The target is a cyclic diguanosine monophosphate-binding protein from Gammaproteobacteria, and the sequence used here may represent a single domain of it. The binding site runs along its C-terminal helices and onto neighbouring strands and loops, where exposed aliphatic side chains lie among charged ones.

Target sequence: MVDDRRIFSRIPFVANAHVLNTEGDVYLNCRVIDVSLNGLLISRPDNWSGKLTDNFTVDLLLNEAQIVIKMQAEVAHLDANSIGFHCKLIDLDSITHLKKLVELNLADEGLLYRELSALVDMPEN

The starting design is an 83-residue minibinder with two helices: SKEEIEKEIDELGDITEDLFRIKIFFEKLKEVLEEKAEKSGGKKKKRLEFIIKIISIIINILEIIIDILFVERSLKYIEYSNQ

Co-folded model of the target and the binder:
Amino acid sequence: MVDDRRIFSRIPFVANAHVLNTEGDVYLNCRVIDVSLNGLLISRPDNWSGKLTDNFTVDLLLNEAQIVIKMQAEVAHLDANSIGFHCKLIDLDSITHLKKLVELNLADEGLLYRELSALVDMPEN
Amino acid sequence: SKEEIEKEIDELGDITEDLFRIKIFFEKLKEVLEEKAEKSGGKKKKRLEFIIKIISIIINILEIIIDILFVERSLKYIEYSNQ
Repeated sequence: MVDDRRIFSRIPFVANAHVLNTEGDVYLNCRVIDVSLNGLLISRPDNWSGKLTDNFTVDLLLNEAQIVIKMQAEVAHLDANSIGFHCKLIDLDSITHLKKLVELNLADEGLLYRELSALVDMPEN
Repeated sequence: SKEEIEKEIDELGDITEDLFRIKIFFEKLKEVLEEKAEKSGGKKKKRLEFIIKIISIIINILEIIIDILFVERSLKYIEYSNQ
């Protein structure tokens, strides 16, 4: 027996990234797979030529580019389908937006909510 | 050295992530308690409202610490880049 309600998507966000370096390489509209306070994971563009430890400016675009999270990042992981970045620098305006994005990406904690509700349910009256 | 600075950056990132997860835990606990307080009355409601205030202070302190750690980590990356 499978409870399909646990599989439903929680976040309708579409997040894309622009990845640029000072050598003129530009990778626009890369799909964001995952995000943390320490970095992000994107889908690998077909024409990707970057190598481990290469540095890029990553612009993480939210709400049709109305919110931009800007970071300097280093390539930390490469495989056939994805590129992992380690965040090196992030400006102060971007910190607030990154924290919110990571919180939303972690929002599938319905199990924690149910556990907390059970814990604080004190049959005193 | 560049290796020592990089290690410090990684440690700051790990600590920041841990504190952020703790803050999220308290935010969820606060949400649960607020729901319970809304459905309660009398002494139970007042007790829950007091606990909620304490949790809110904890959340605010964590937010400040997390912001400081972000700034500290950024300063370490500037130092790293200058090596």

All structures here are computed rather than measured, and every statement about binding is a prediction drawn from the modelled interface.

At the outset, Phe20 and Ile24 in the binder's first helix rest on the target's Lys99–Leu106 stretch, while binder Val32 and Lys36 reach its Tyr113–Asp121 stretch. From the second helix, Phe70 and Tyr77 cover the region around target Leu89 and Ile95. Each design is made from, and compared with, the best one so far, called the parent sequence. Substitutions always refer to the binder.

K28M/L29Y/E31Q leaves the modelled interaction about as strong as before. In the first helix, Lys28 contacts target Leu112, and methionine extends this to Tyr113 and Leu116. Tyr29 adds target Val120 to its predecessor's contact with Leu116, and Gln31 settles against target Tyr113, which the glutamate only grazes. These extra contacts bring no net benefit, and the starting sequence remains the parent.

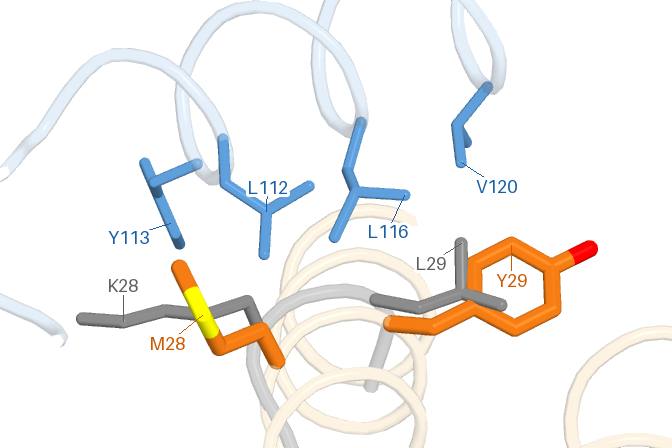
K28M and L29Y beside target Leu112, Tyr113, Leu116 and Val120, with old side chains in gray, new ones in orange and target residues in blue. In every panel, a dashed line is a polar contact in that particular model; the text goes by what most predictions agree on, which may be fewer bonds.

With K46E, the design performs on a par with its parent in silico. Lys46, in the binder's second helix, has no persistent partner on the target, which may be why reversing its charge matters little. The variant cannot be placed reliably and is not kept.

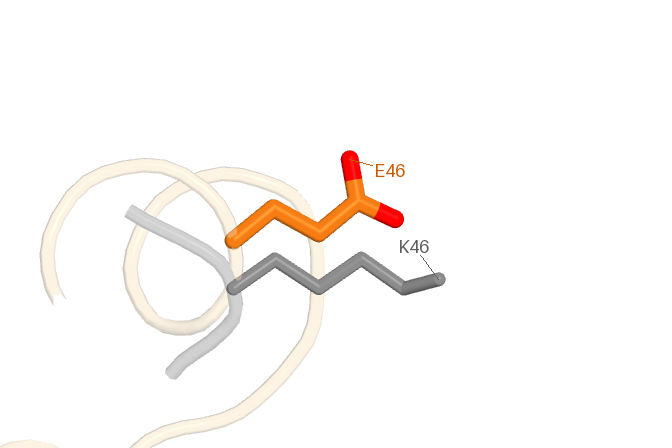
K46E, with no target residue near enough to be drawn.

The D10E/R47K/V71Y design is expected to bind about as well as the parent sequence. Binder Asp10 and Val71 only brush target His86 and Leu92, respectively, while Arg47 forms a salt bridge with target Glu124. Two substitutions conserve charge and the third lies at the interface margin, which could explain the tolerance, although the new contacts are uncertain. The parent is unchanged.

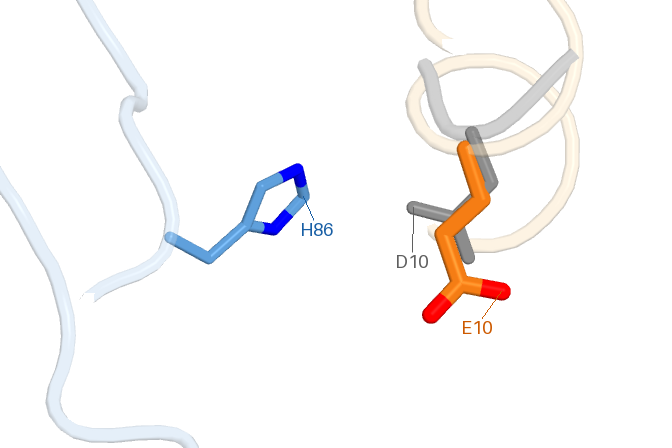
D10E next to target His86.

On introducing T16I/E38K/K46E, the modelled interaction gets stronger. Thr16 in the first helix scarcely reaches target Leu37, whereas isoleucine, also β-branched but wholly nonpolar, packs against it. Binder positions 38 and 46 make no lasting target contact before or after. Elsewhere, binder Glu17 gains a hydrogen bond to target Asn38, while Arg21, Glu35 and Arg73 lose contacts with target Leu106, Tyr113 and Cys87, respectively. Covering Leu37 is a plausible source of the gain, but T16I is not tested alone. All three substitutions are carried forward.

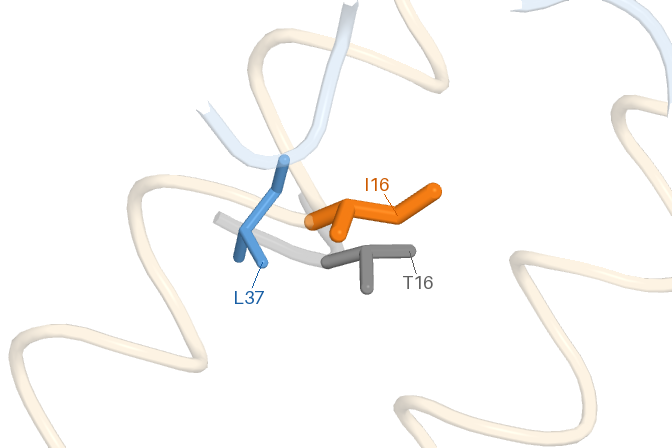
T16I next to target Leu37.

E17D underperforms the new parent in silico by a wide margin. Binder Glu17 lies against Asn38 in a target loop and hydrogen-bonds to it. Aspartate keeps the charge but is one methylene shorter, so lost reach is a reasonable explanation, though no dependable structure of the variant complex is available to confirm it.

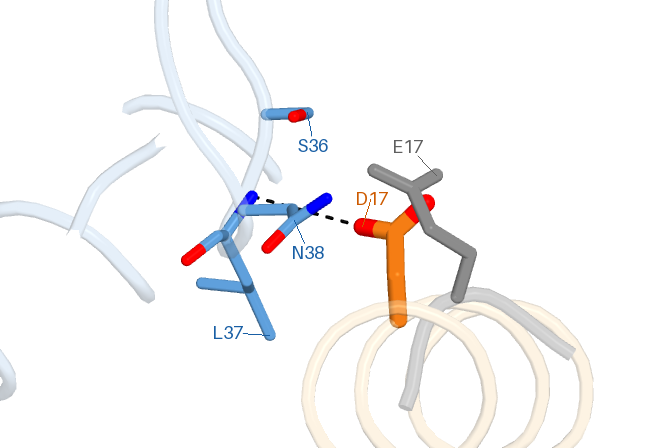
E17D with target Ser36, Leu37 and Asn38.

The second-helix design I66N/D67E/R73K is expected to be a weaker binder. In the parent, Ile66 is marginally in contact with target Lys99, Asp67 forms a salt bridge with that lysine, and Arg73 hydrogen-bonds to target Asn38 and the Leu37 backbone. Lysine may not bridge these two as a broad guanidinium group can. However, the variant's placement is uncertain and the three effects cannot be separated.

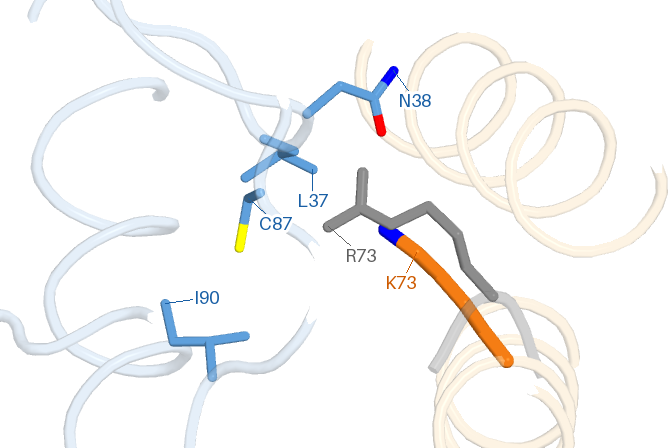
R73K with target Leu37, Asn38, Cys87 and Ile90.

F20D makes the modelled interaction much weaker. The binder's Phe20 ring sits among target Leu37, Lys99, Val102 and Glu103, where even the charged residues offer hydrocarbon stems for packing. No well-defined complex emerges with aspartate, which probably removes this nonpolar cover while bringing a negative charge close to target Glu103.

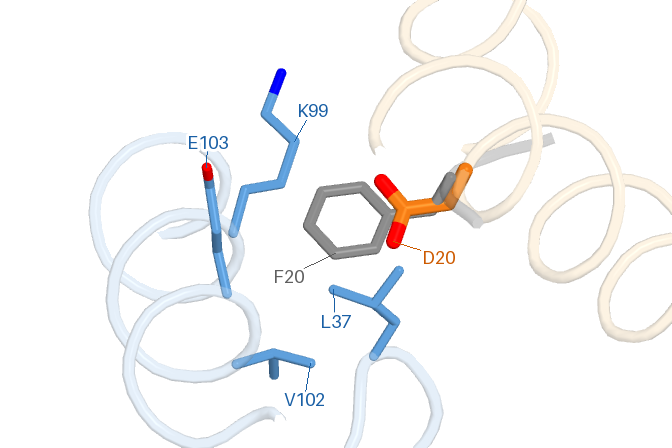
F20D, overlaid on the parent's pose, with target Leu37, Lys99, Val102 and Glu103.

A design carrying Y77Q is expected to be a far weaker binder. Tyr77, near the end of the binder's second helix, lies across Lys88 and Leu89 on a target strand. Glutamine can form hydrogen bonds but lacks the broad aromatic face that this surface seems to favor. Its own contacts remain unresolved.

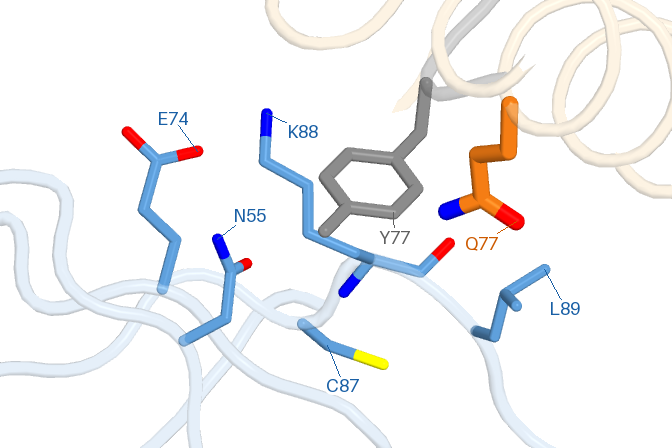
Y77Q with target Asn55, Glu74, Cys87, Lys88 and Leu89.

I24T/V32H/S74L markedly underperforms in silico. In the parent sequence, Ile24 contacts target Glu103 and Leu106, Val32 nestles among target Tyr113, Leu116, Ser117 and Val120, and Ser74 hydrogen-bonds to the target's Lys88 backbone. The substitutions make two packing residues more polar and replace a small hydrogen-bonding residue with a bulkier nonpolar one. Any of them could be responsible, and the variant has no reliable binding geometry.

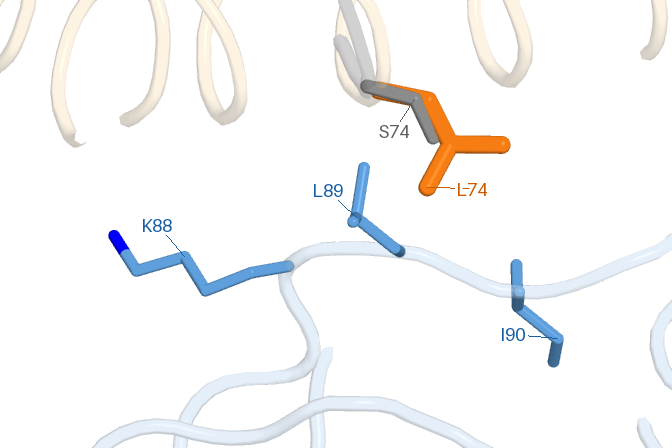
S74L, overlaid on the parent's pose, with target Lys88, Leu89 and Ile90.

With V32Y alone, the modelled interaction gets weaker. The compact valine fits against the target helix running from Tyr113 to Val120, and a tyrosine ring may be too large for that space. This is an inference from the parent's structure, since the variant cannot be positioned with confidence.

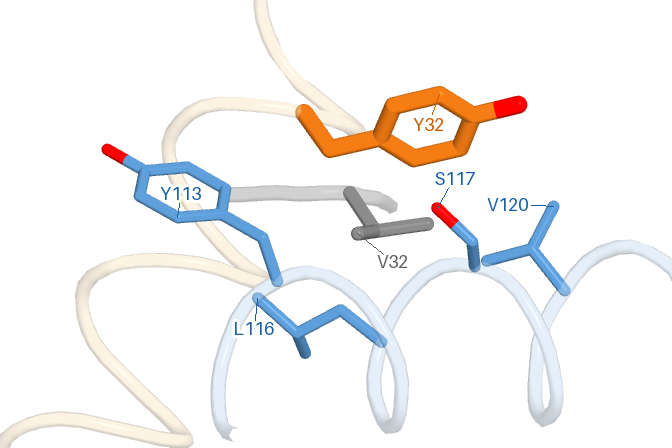
V32Y with target Tyr113, Leu116, Ser117 and Val120.

E27D matches the parent in silico. Binder Glu27 lies close to the like-charged target Glu103, and so does the aspartate. Shortening the side chain presumably leaves any repulsion much as it was, and the substitution is not retained.

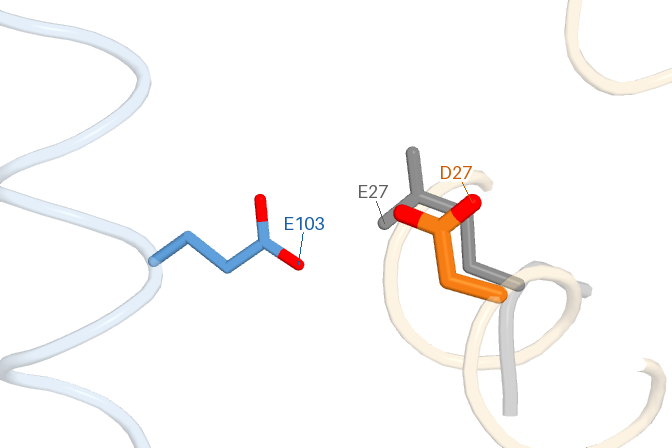
E27D next to target Glu103.

The K36L design is expected to be a weaker binder. Lys36, late in the first helix, rests against target Val120, hydrogen-bonds to its backbone and forms a salt bridge with target Asp121. Leucine preserves only the packing, suggesting that the lysine's charged tip contributes something its hydrocarbon stem cannot.

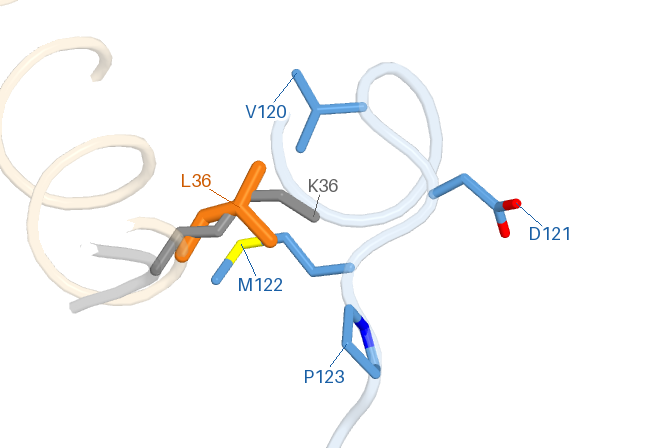
K36L with target Val120, Asp121, Met122 and Pro123.

With E17L, the modelled interaction gets much stronger. Position 17 gives up its contacts with target Asn38, the leucine meets target Leu106, and the binder shifts on the surface. Binder Asp10 now engages Asn38 through packing and a backbone hydrogen bond, and Glu6 reaches target His86. Meanwhile, binder Gly13, Phe20 and Ile24 lose contacts with target Asn38, Leu37 and Glu103, respectively. The gain may therefore reflect the new seating as well as the leucine pairing. This design becomes the parent sequence.

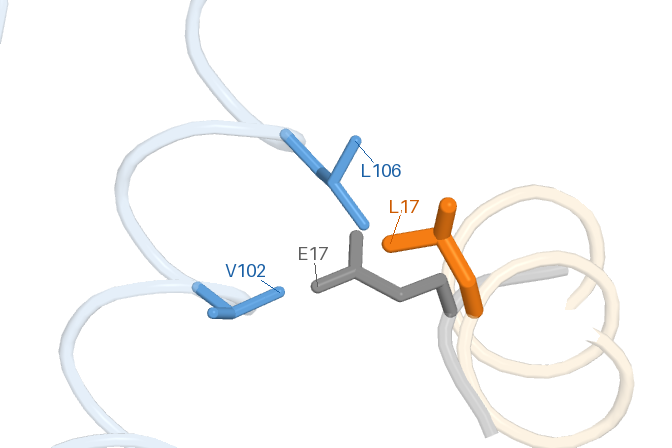
E17L, with the previous binder overlaid on the new pose, beside target Val102 and Leu106.

F20M outperforms that parent in silico. Methionine keeps the phenylalanine's contacts with target Lys99, Glu103 and Leu106 but not Val102, and binder Lys23 loses its salt bridge to Glu103. These contacts do not explain the improvement, although a flexible side chain may suit the shifted interface better than a rigid ring. Met20 is carried forward.

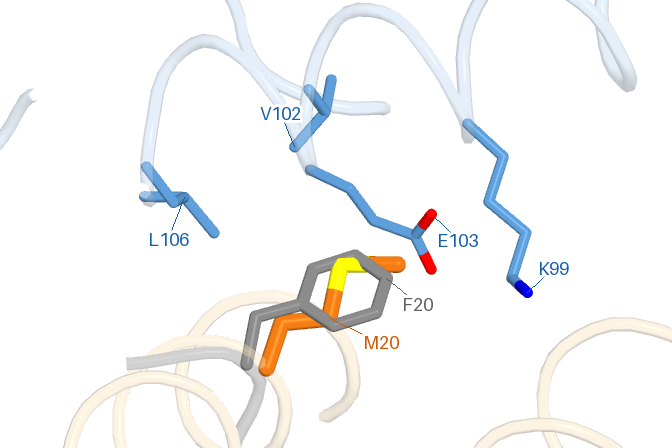
F20M with target Lys99, Val102, Glu103 and Leu106.

For E63H/Y77W/Y80D, the modelled interaction gets weaker. Binder position 63 has no stable target partner with either residue. Tyr77 now lies on target Ile90 and Ile95, and tryptophan adds Cys87, Lys88 and Leu89 to these. However, Asp80 loses the contact that Tyr80 makes with target Leu89, and binder Glu6 leaves target His86. These losses may outweigh the wider footprint, or tryptophan itself may fit poorly.

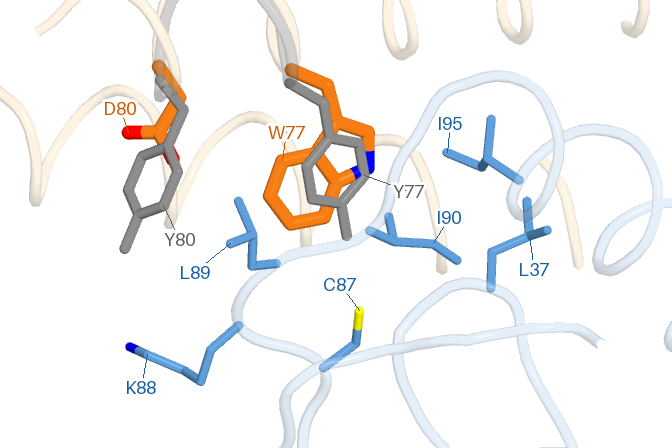
Y77W and Y80D with target Leu37, Cys87, Lys88, Leu89, Ile90 and Ile95.

Y77M substantially underperforms in silico. Methionine touches target Cys87 in place of Ile90 and Ile95. Binder Glu6 also loses target His86 and Lys88, and Asp10 loses its backbone hydrogen bond with target Asn38. New salt bridges from binder Lys23 and Glu63, and a contact between Leu17 and target Leu37, do not compensate. Together with Y77Q, this suggests that tyrosine helps seat this end of the binder.

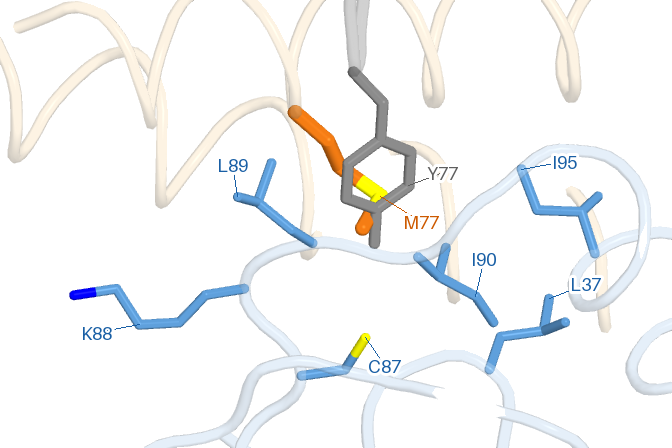
Y77M with target Leu37, Cys87, Lys88, Leu89, Ile90 and Ile95.

The M20Y design is expected to be a much weaker binder. Tyrosine contacts the same target residues as methionine: Lys99, Glu103 and Leu106. Further along, binder Phe25 gains target Leu116, while Lys28 loses a hydrogen bond to the target's Glu109 backbone. Such small changes hardly account for the size of the effect, though a rigid ring with a polar hydroxyl may be difficult to accommodate here.

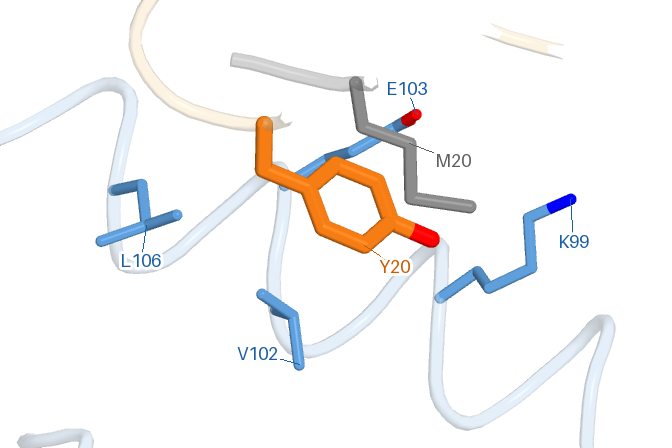
M20Y with target Lys99, Val102, Glu103 and Leu106.

L17E, which restores the original residue, outperforms the parent sequence in silico and is kept. Glutamate retains the leucine's contact with target Leu106, adds Ser36, Leu37 and Val102, and hydrogen-bonds to the Leu37 backbone. Binder Lys23 regains its salt bridge with target Glu103, and Tyr77 adds target Cys87 and Leu89. Leucine is thus preferred alongside Phe20, but glutamate alongside Met20. Positions 17 and 20 are about one helical turn apart, and methionine may let the glutamate both pack its stem and satisfy its carboxylate.

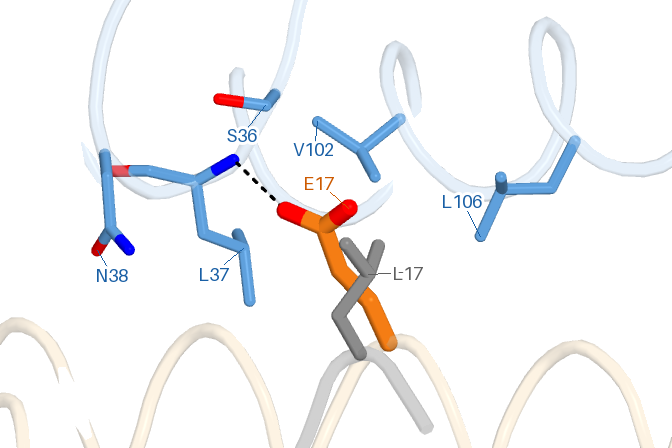
L17E with target Ser36, Leu37, Asn38, Val102 and Leu106.

This last design is the best overall. It differs from the start by T16I/F20M/E38K/K46E and is expected to be a much stronger binder, with a confidently predicted interface.

Final sequence: SKEEIEKEIDELGDIIEDLMRIKIFFEKLKEVLEEKAKKSGGKKKERLEFIIKIISIIINILEIIIDILFVERSLKYIEYSNQ

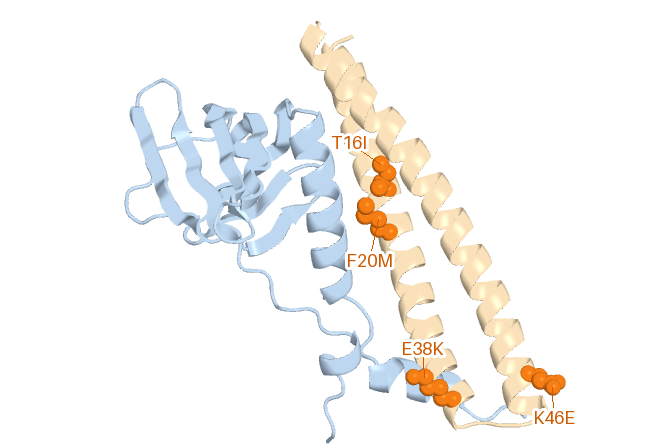
The final complex, with the target in pale blue, the binder in pale orange and side chains that differ from the start as orange spheres.

Against this target, the predictions favor a first helix that covers the nonpolar surface from target Leu37 to Leu106, using isoleucine at binder positions 16 and 24 and a flexible methionine at 20. With Met20 present, position 17 is best served by glutamate, which is long enough to pack and to reach the target's Leu37 backbone. These two positions are best judged together. Further along, the models favor a compact valine at 32 against target Tyr113 and Leu116, and a lysine at 36 paired with target Asp121.

On the second helix, they favor tyrosine at 77 over target Cys87, Leu89, Ile90 and Ile95. The final model supports it with binder Phe70 on target Ile95 and Lys99, Asp67 paired with that lysine, and Arg73 bonded to the target's Leu37–Asn38 loop, although none of these three is tested alone. The predictions argue against aspartate at 17 or 20, tyrosine at 20 or 32, leucine at 36, and glutamine or methionine at 77. They also give no reason to enlarge a side chain merely to touch more of the target.